Minibinder variants against an Actinomycetota methyltransferase type 11 domain-containing protein

Target, possibly a single domain of the protein: MPIDFHAKRNARTYVGREAHSSWTTAMTALVNPEGLDVVDVGCGGGIYSQQWARLGASSVVALDWSESILESARDAVGDDPRISFRIGTADATGLPDASCDLVFARALVHHLDDLAGFMREAARILRTGGWLIVQDRTMEDVAEPGSRTNPRGYFFEVHPQLLRVEQGRRPETQVVLGAMTGAGFNATDVFSLHETRRHYEEREEYLEEIRNRVGRSILHDLDEDQLAELVDRLRQELPETNLTETDRWTVWAGQKA

Starting binder: MERRRRELEKMARHLEPLARALEESYRDFLKGGPEAREFFRFMARMYARRLREFIRALEEAAR

Structure prediction before any mutation:
């Protein structure tokens, strides 16, 4: 395998207040989380497992294949009796048939060799009427043009070769939807979600992160001259203060018949 | 009767904040931007779906 959930995780994900409001609003619009048994497949550091619990889930199983990731998640989550941790893979969770109400997978499916296997496993562990929610970034999401709220788009404008790094990694909307319906999920919905990555009071804070390649693995594909060129462009384009960095995501939701 | 009442109360608790979120998304849509429009349309679809479920539950309770 292994699915490398660590690729984005040398820096903690900065989940701001706006990410909570838009993500929380979208998830509660898709399902009523009150009282649900949730499985967070590919839970990473446990941030979204905690969010489901905060939204009223009765239980959350935070599942990841990596023991080291789960140790970090336990430390970050602390003692929350609603959240338990389990080693497992996307296609072999080890959970019983029909044992949960919601399967959530964020930033997982682009790592999977066997997307259909994941969809079958999700269908297996869900109770009838339960929901699968997948959140990931397509190539269209990643390639969103640069703007005052999408500084990452300027990476690709200044250094178009970086798009090749992304192109082999990103799920396609119709492929994920097809795998979901092929596993028997219906009442499907697909939509875009803008999630705040981080809010910076001053642009220089953001630029310093870029100079040091903090939390953005793609920047390691640039040499120092290329990075300096990017920083110069970002300084030209971004507001001097009150910078909000957002990411566009695609969300697929389907219900088990 | 008690099960039906608890389900109606749960649905109402869910709908109330969604109505406020829908209103907020509409205000954002009026300020402009394609992502604000898409989110408002998503919220409108979801709220309508939840509302239809609640209407059906109310009709069942009224029989």
């Amino acid at each position: 395998m292994p699915i490398d959930f660590h690729a984005k995780r040398n820096a903690r994900t900065y989940v701001g207040r706006e990410a909570h409001s838009s993500w929380t609003t979208a998830m509660t619009a898709l399902v009523n989380p009150e009282g649900l048994d949730v499985v967070d497949v590919g839970c990473g550091g446990g941030i979204y497992s905690q969010q489901w619990a905060r939204l009223g889930a009765s239980s959350v199983v935070a599942l990841d294949w990596s023991e080291s990731i789960l140790e970090s998640a336990r430390d970050a989550v602390g003692d929350d009796p609603r959240i338990s941790f389990r080693i497992g893979t996307a296609d072999a969770t080890g959970l019983p048939d029909a044992s949960c109400d919601l399967v959530f997978a964020r930033a997982l499916v682009h790592h999977l060799d066997d997307l259909a296997g994941f969809m079958r496993e999700a269908a297996r562990i869900l109770r009838t009427g339960g929901w699968l929610i997948v959140q990931d970034r397509t190539m269209e999401d990643v390639a969103e043009p640069g703007s005052r709220t999408n500084p990452r788009g300027y990476f690709f404008e200044v250094h178009p070769q970086l798009l090749r790094v992304e192109q082999g990694r990103r799920p396609e909307t119709q492929v994920v939807l097809g795998a979901m319906t092929g596993a028997g999920f219906n009442a499907t919905d697909v939509f875009s979600l803008h999630e705040t990555r981080r809010h910076y009071e001053e642009r220089e804070e953001y630029l310093e992160e870029i100079r040091n390649r903090v939390g953005r693995s793609i920047l390691h594909d640039l040499d120092e001259d290329q990075l300096a060129e990017l920083v110069d462009r970002l300084r030209q384009e971004l507001p001097e203060t009150n910078l909000t960095e957002t990411d566009r995501w695609t969300v697929w939701a389907g219900q088990k018949a | 009767m008690e099960r039906r009442r608890r389900e109606l109360e749960k649905m109402a608790r869910h709908l109330e904040p969604l109505a406020r979120a829908l209103e907020e998304s509409y205000r954002d849509f009026l300020k402009g931007g394609p992502e604000a429009r898409e989110f408002f349309r998503f919220m409108a679809r979801m709220y309508a779906r939840r509302l239809r479920e609640f209407i059906r539950a109310l009709e069942e309770a009224a029989r």

All structures and effects on binding described here came from computation and have not been tested by experiment.

The first mutant, S25A+R50H, improved predicted binding. In the binder's second helix, R50 had hydrogen-bonded to the backbone of target A29 and L30. The shorter H50 kept the A29 bond and lay against target V31. Binder R49 also changed partners, giving up a salt bridge with target D189 to bond to the L30 backbone and rest against W131. Binder position 25, in the first helix, made no lasting contact, although alanine generally favors a helix more than serine does. Either substitution could have contributed, and both were carried into the working design.

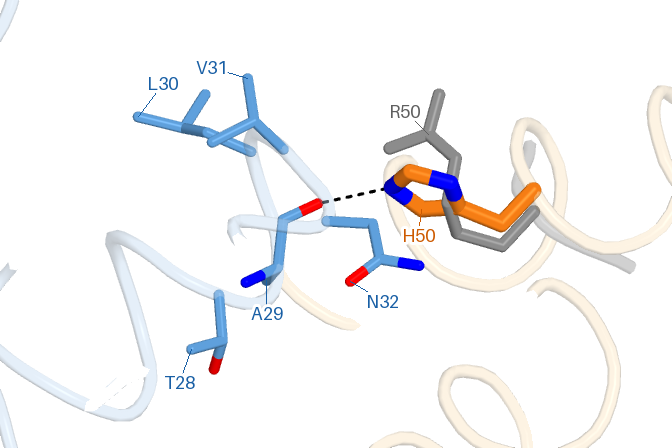
R50H beside target A29, L30 and V31, with the old side chain in gray, the new one in orange and target residues in blue. Only one of the repeated predictions is pictured each time, with dashes for its possible hydrogen bonds; only those that persist from model to model count as bonds in the text.

R20E+A44V left predicted binding essentially unchanged. Neither position, one in each binder helix, engaged the target before or after, which probably explains why a charge reversal and a bulkier side chain were tolerated. The pair was not kept.

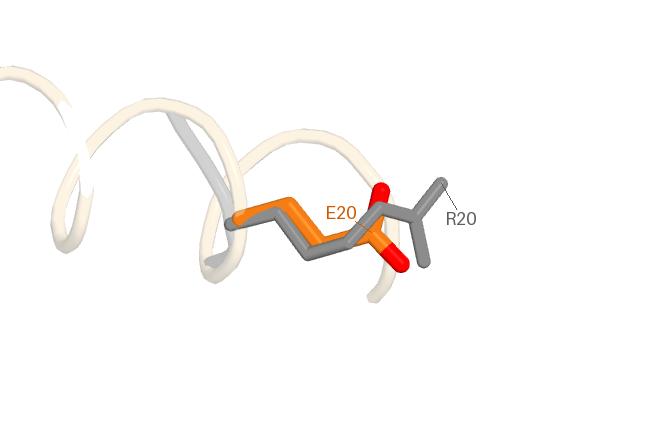
R20E, with no target residue near enough to be shown.

With R13L+L18A, the binder was much less likely to bind, by the model. In its first helix, R13 had formed a salt bridge with target E34, and L18 had rested on target A29. Leucine cannot pair with a carboxylate, and alanine offers little nonpolar surface, so both losses may have mattered. The mutant could not be placed reliably on the target and was dropped.

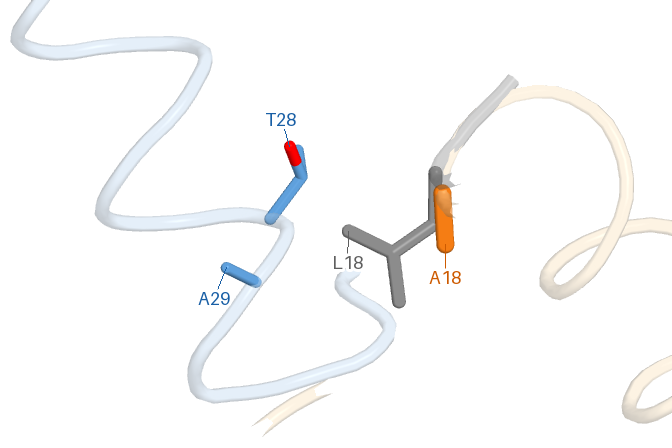
L18A near target T28 and A29.

E35D+M43R made predicted binding far weaker. Binder M43 had covered T25 and A29 on the target helix, whereas R43 only grazed them, and D35 lost the hydrogen bond and packing that E35 had with target H194. Binder F39 also came away from target T25, and F42 from A26 and L30, while H14 gained contact with T28. A charge in this largely nonpolar patch may have unsettled the second helix, though this pair alone could not establish that. It was discarded.

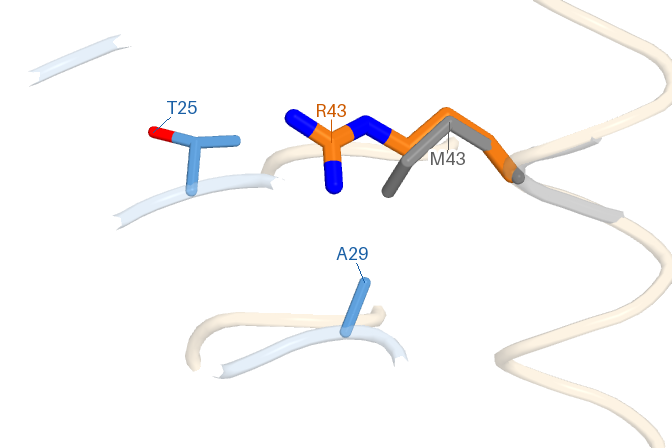
M43R near target T25 and A29, with the old binder superposed on the new pose.

Predicted binding was also sharply reduced for K10I+R13L. Binder K10 had lain along target E34 and hydrogen-bonded to its backbone, while R13 paired with its side chain. I10 merely brushed target N32, and L13 found no lasting partner. Two nonpolar side chains apparently could not replace the polar hold on this target loop, and the working design stayed as it was.

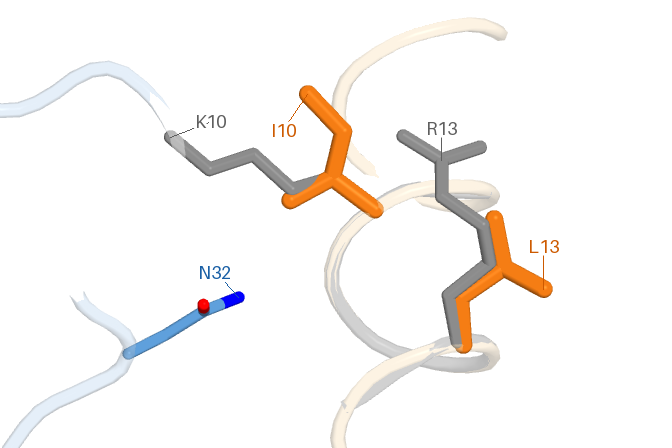
K10I+R13L near target N32, with the old binder superposed on the new pose.

E38D+M43K had a strongly negative predicted effect and was set aside. No dependable bound structure emerged, so the new contacts were unknown. Binder E38 had only skimmed target S192, whereas M43 had sat against T25 and A29. As with arginine, a positive charge at position 43 seemed the likelier problem, although neither was tried alone.

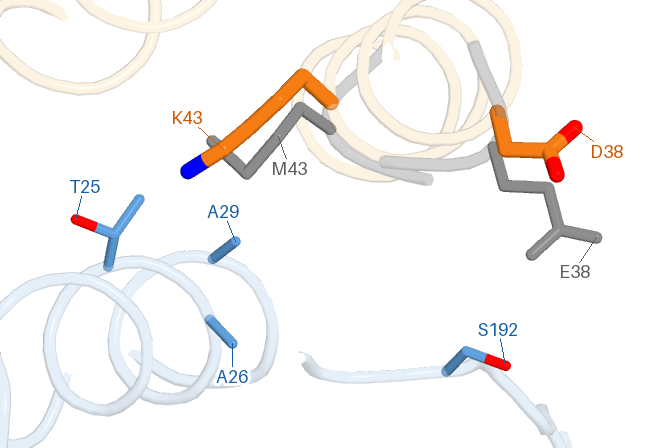
E38D+M43K with target T25, A26, A29 and S192.

For P17I+M46Q, predicted binding was stronger. Binder M46 had lain against target A29 and L30. Q46 kept the A29 contact and traded the other for a hydrogen bond to target D189, suggesting that an amide suited this border between nonpolar and charged surface. I17 touched target T28 only lightly, but the adjacent binder L18 now settled against that residue. Removing a proline may also have regularized the first helix by restoring a backbone NH. The two contributions could not be separated, and both substitutions joined the working design.

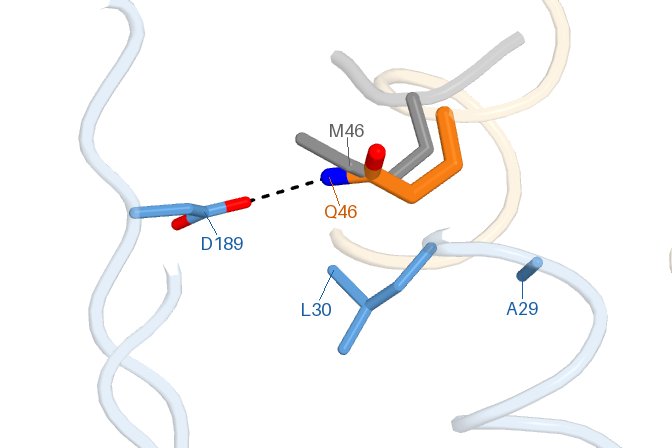
M46Q among target A29, L30 and D189.

K10E+F42A greatly reduced predicted binding. Binder F42 had bridged A26, A29 and L30 on the target helix and F191 on a target strand. Alanine reached only F191, and new contacts from binder F39 to A26 and from M43 to A26 and F191 evidently did not compensate. E10 lost its hold on target E34, perhaps through charge repulsion, and the salt bridge from binder R13 disappeared too. With both regions disturbed, neither substitution could take sole blame, and neither was kept.

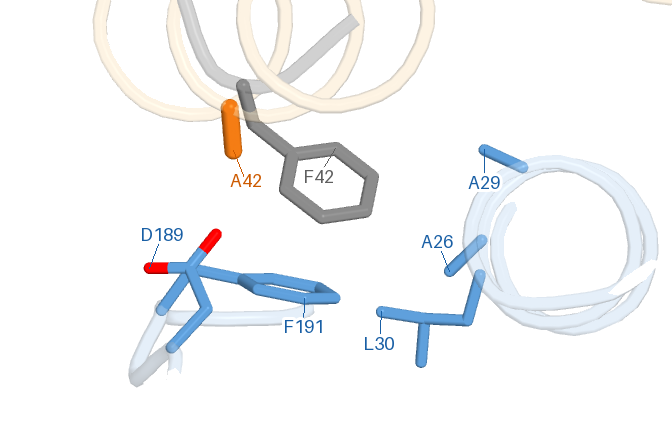
F42A facing target A26, A29, L30 and F191.

By the model, K10Y+F42Q was far less likely to bind, and it too was dropped. Its position on the target was too uncertain for contacts to be assigned. Tyrosine removed a positive charge near target E34, while glutamine put a polar amide where a phenyl ring had covered nonpolar target side chains. Either change could have been costly.

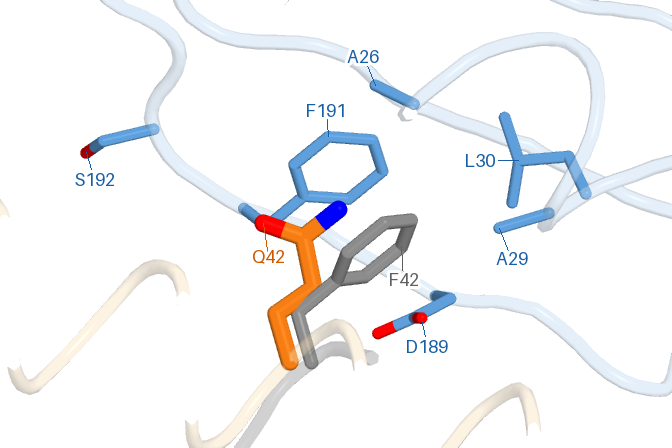
F42Q with target A26, A29, L30 and F191.

E24D+E35H made no appreciable difference to predicted binding. Binder position 24 stayed clear of the target. H35 preserved both the hydrogen bond and the packing with target H194, and it removed a negative charge close to target E144. Since that brought no evident gain, the repulsion was probably minor. The working design retained both glutamates.

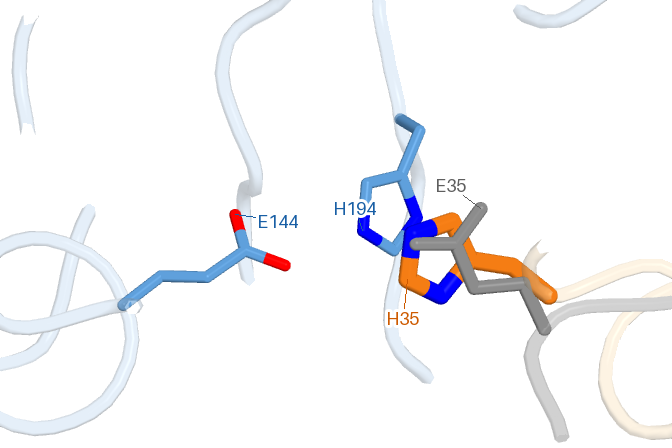
E35H beside target E144 and H194.

The predicted effect of I17V+R49P was strongly negative. Binder V17 brushed target T28 much as I17 had, but P49 lost both the hydrogen bond to the target L30 backbone and the contact with W131. Proline also tends to disrupt a helix, which made R49P the more plausible cause. Neither substitution was carried forward.

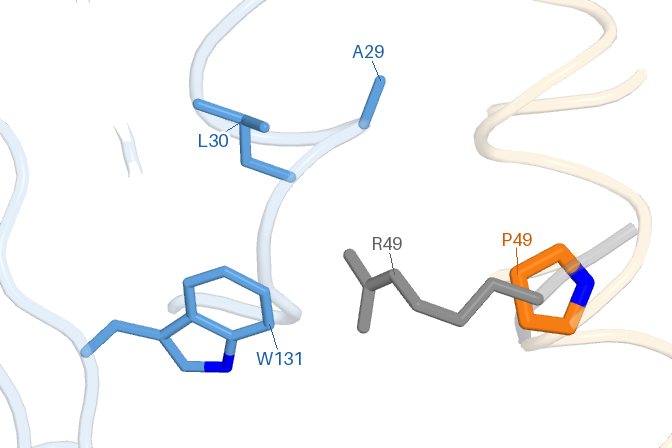
R49P near target A29, L30 and W131.

E35L+E38Y gave weaker predicted binding. Binder L35 still lay against target H194 but could not hydrogen-bond to it. Y38 gained packing with target F191 and S192 and a bond to the S192 backbone, and binder H50 added a bond to the L30 backbone. The lost H194 bond may have outweighed these gains, but the contacts did not clearly explain the result. The pair was rejected.

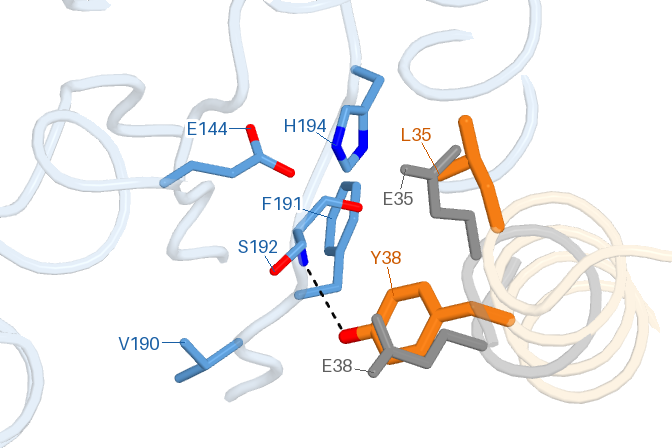
E35L+E38Y with target E144, F191, S192 and H194.

Predicted binding was likewise reduced with E35L+F39Y, which was not kept. Binder L35 again touched target H194 without a hydrogen bond, and Y39 made only glancing contact with target T25, where F39 had sat firmly. The substitution shared by these two mutants pointed toward a need for hydrogen bonding at position 35, though the tyrosines may have had costs of their own.

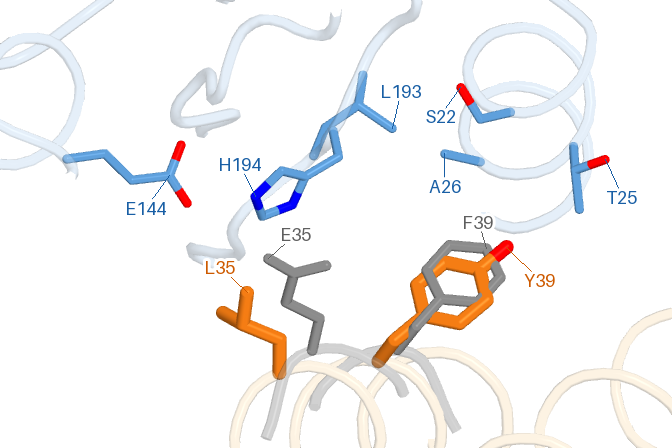
E35L+F39Y with target T25, A26, E144 and H194.

With E24K+E35D, predicted binding stayed about the same, as did the working design. Binder K24 made no lasting target contact. This time D35 held both the hydrogen bond and the packing with target H194, despite remaining near E144. Aspartate could therefore serve here, which implicated M43R as the main liability in the earlier E35D+M43R mutant.

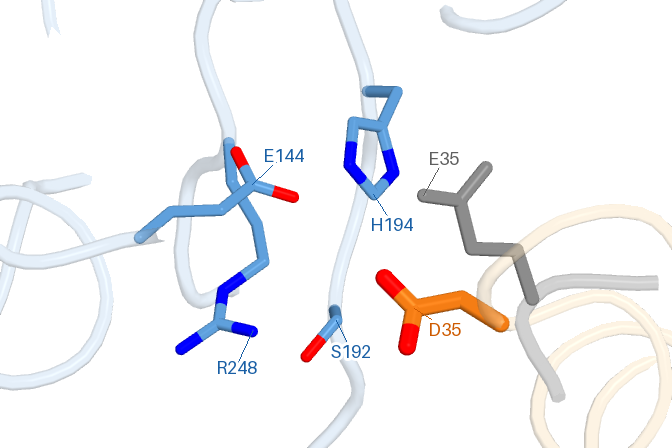
E35D near target E144, S192 and H194.

F42S+R45N was predicted to bind much more weakly and was discarded. The model gave no trustworthy arrangement of the complex. Serine removed the binder ring that had spanned target A26, A29, L30 and F191, and the short, neutral asparagine could not reproduce the salt bridge from R45 to target D189. The result fitted a need for nonpolar bulk at position 42, without isolating it.

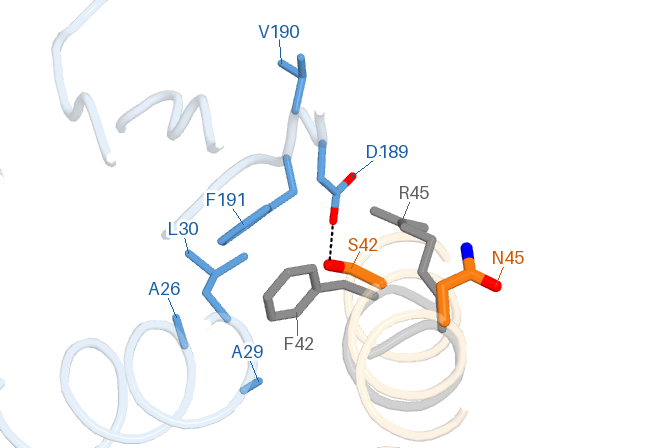
F42S+R45N with target A26, A29, L30, D189 and F191.

H14N+H50F lowered predicted binding substantially. Binder H14 had bonded to the target T28 backbone and leaned on N32, whereas N14 kept only a faint contact with N32. F50, whose ring has no hydrogen-bonding nitrogen, lost the bond to the target A29 backbone. Binder R49 picked up a bond there, but L18 slipped off target T28. The histidines seemed to suit the backbone groups around the end of this target helix, and both were retained.

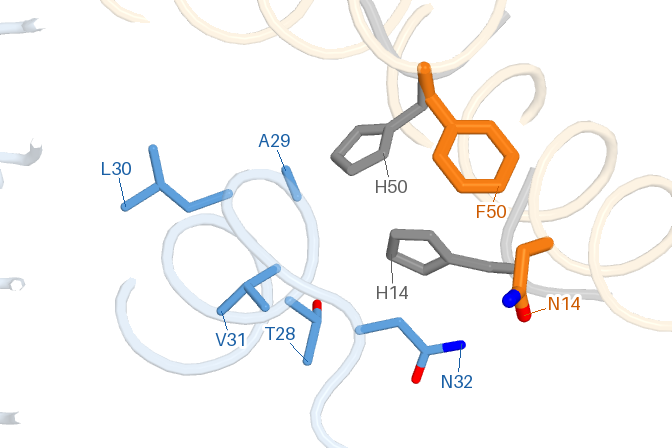
H14N+H50F around target T28, A29 and N32.

E24K+F39W had no clear effect on predicted binding. Binder W39 kept the contact with target T25 and extended to A26 and L193, while K24 again stayed out of the interface. The larger ring fitted, but its extra reach brought no evident benefit, and the pair was not adopted.

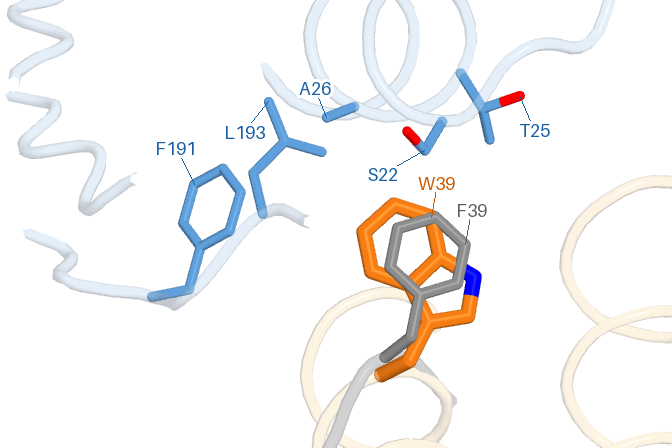
F39W beside target T25, A26 and L193.

For K10R+F39W, predicted binding was about level with the working design. Binder R10 preserved the lysine's contacts with target E34 and added a backbone hydrogen bond with N32. W39 lay against target T25 and A26, and binder H50 regained contact with V31. Arginine appeared to be an acceptable stand-in for lysine, but these substitutions were not carried forward.

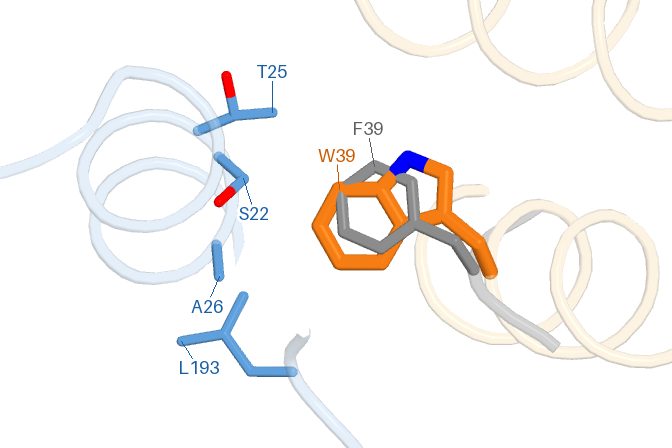
F39W near target S22, T25, A26 and L193.

The best design overall carried P17I+S25A+M46Q+R50H. Its predicted binding was much stronger than that of the starting binder, and its interface was modeled with confidence.

Final binder: MERRRRELEKMARHLEILARALEEAYRDFLKGGPEAREFFRFMARQYARHLREFIRALEEAAR

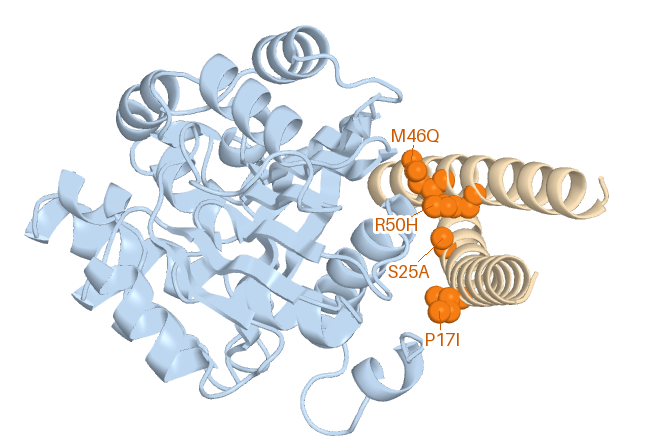
The final complex, with the target in pale blue, the binder in pale orange and side chains changed from the start as orange spheres.

Overall, the predictions favored a nonpolar center over the target helix and neighboring F191. Binder F42 spanned that surface, supported by M43, L18 and phenylalanine or tryptophan at position 39. Mutants with a small or polar residue at 42, a positive charge at 43 or alanine at 18 fared much worse in the model, though each carried a second substitution.

Around that center, the predictions favored polar partners: lysine or arginine at binder position 10 and arginine at 13 for target E34, R45 and Q46 for target D189, and H14, R49 and H50 for the target backbone from T28 to L30. Position 35 did best with a residue able to hydrogen-bond to target H194, such as glutamate, aspartate or histidine. Binder positions 20, 24 and 44 tolerated the changes tried. The model's results argued against helix prolines at 17 and 49 and against trading the polar contacts for purely nonpolar side chains, and extra contacts from larger residues did not by themselves improve predicted binding.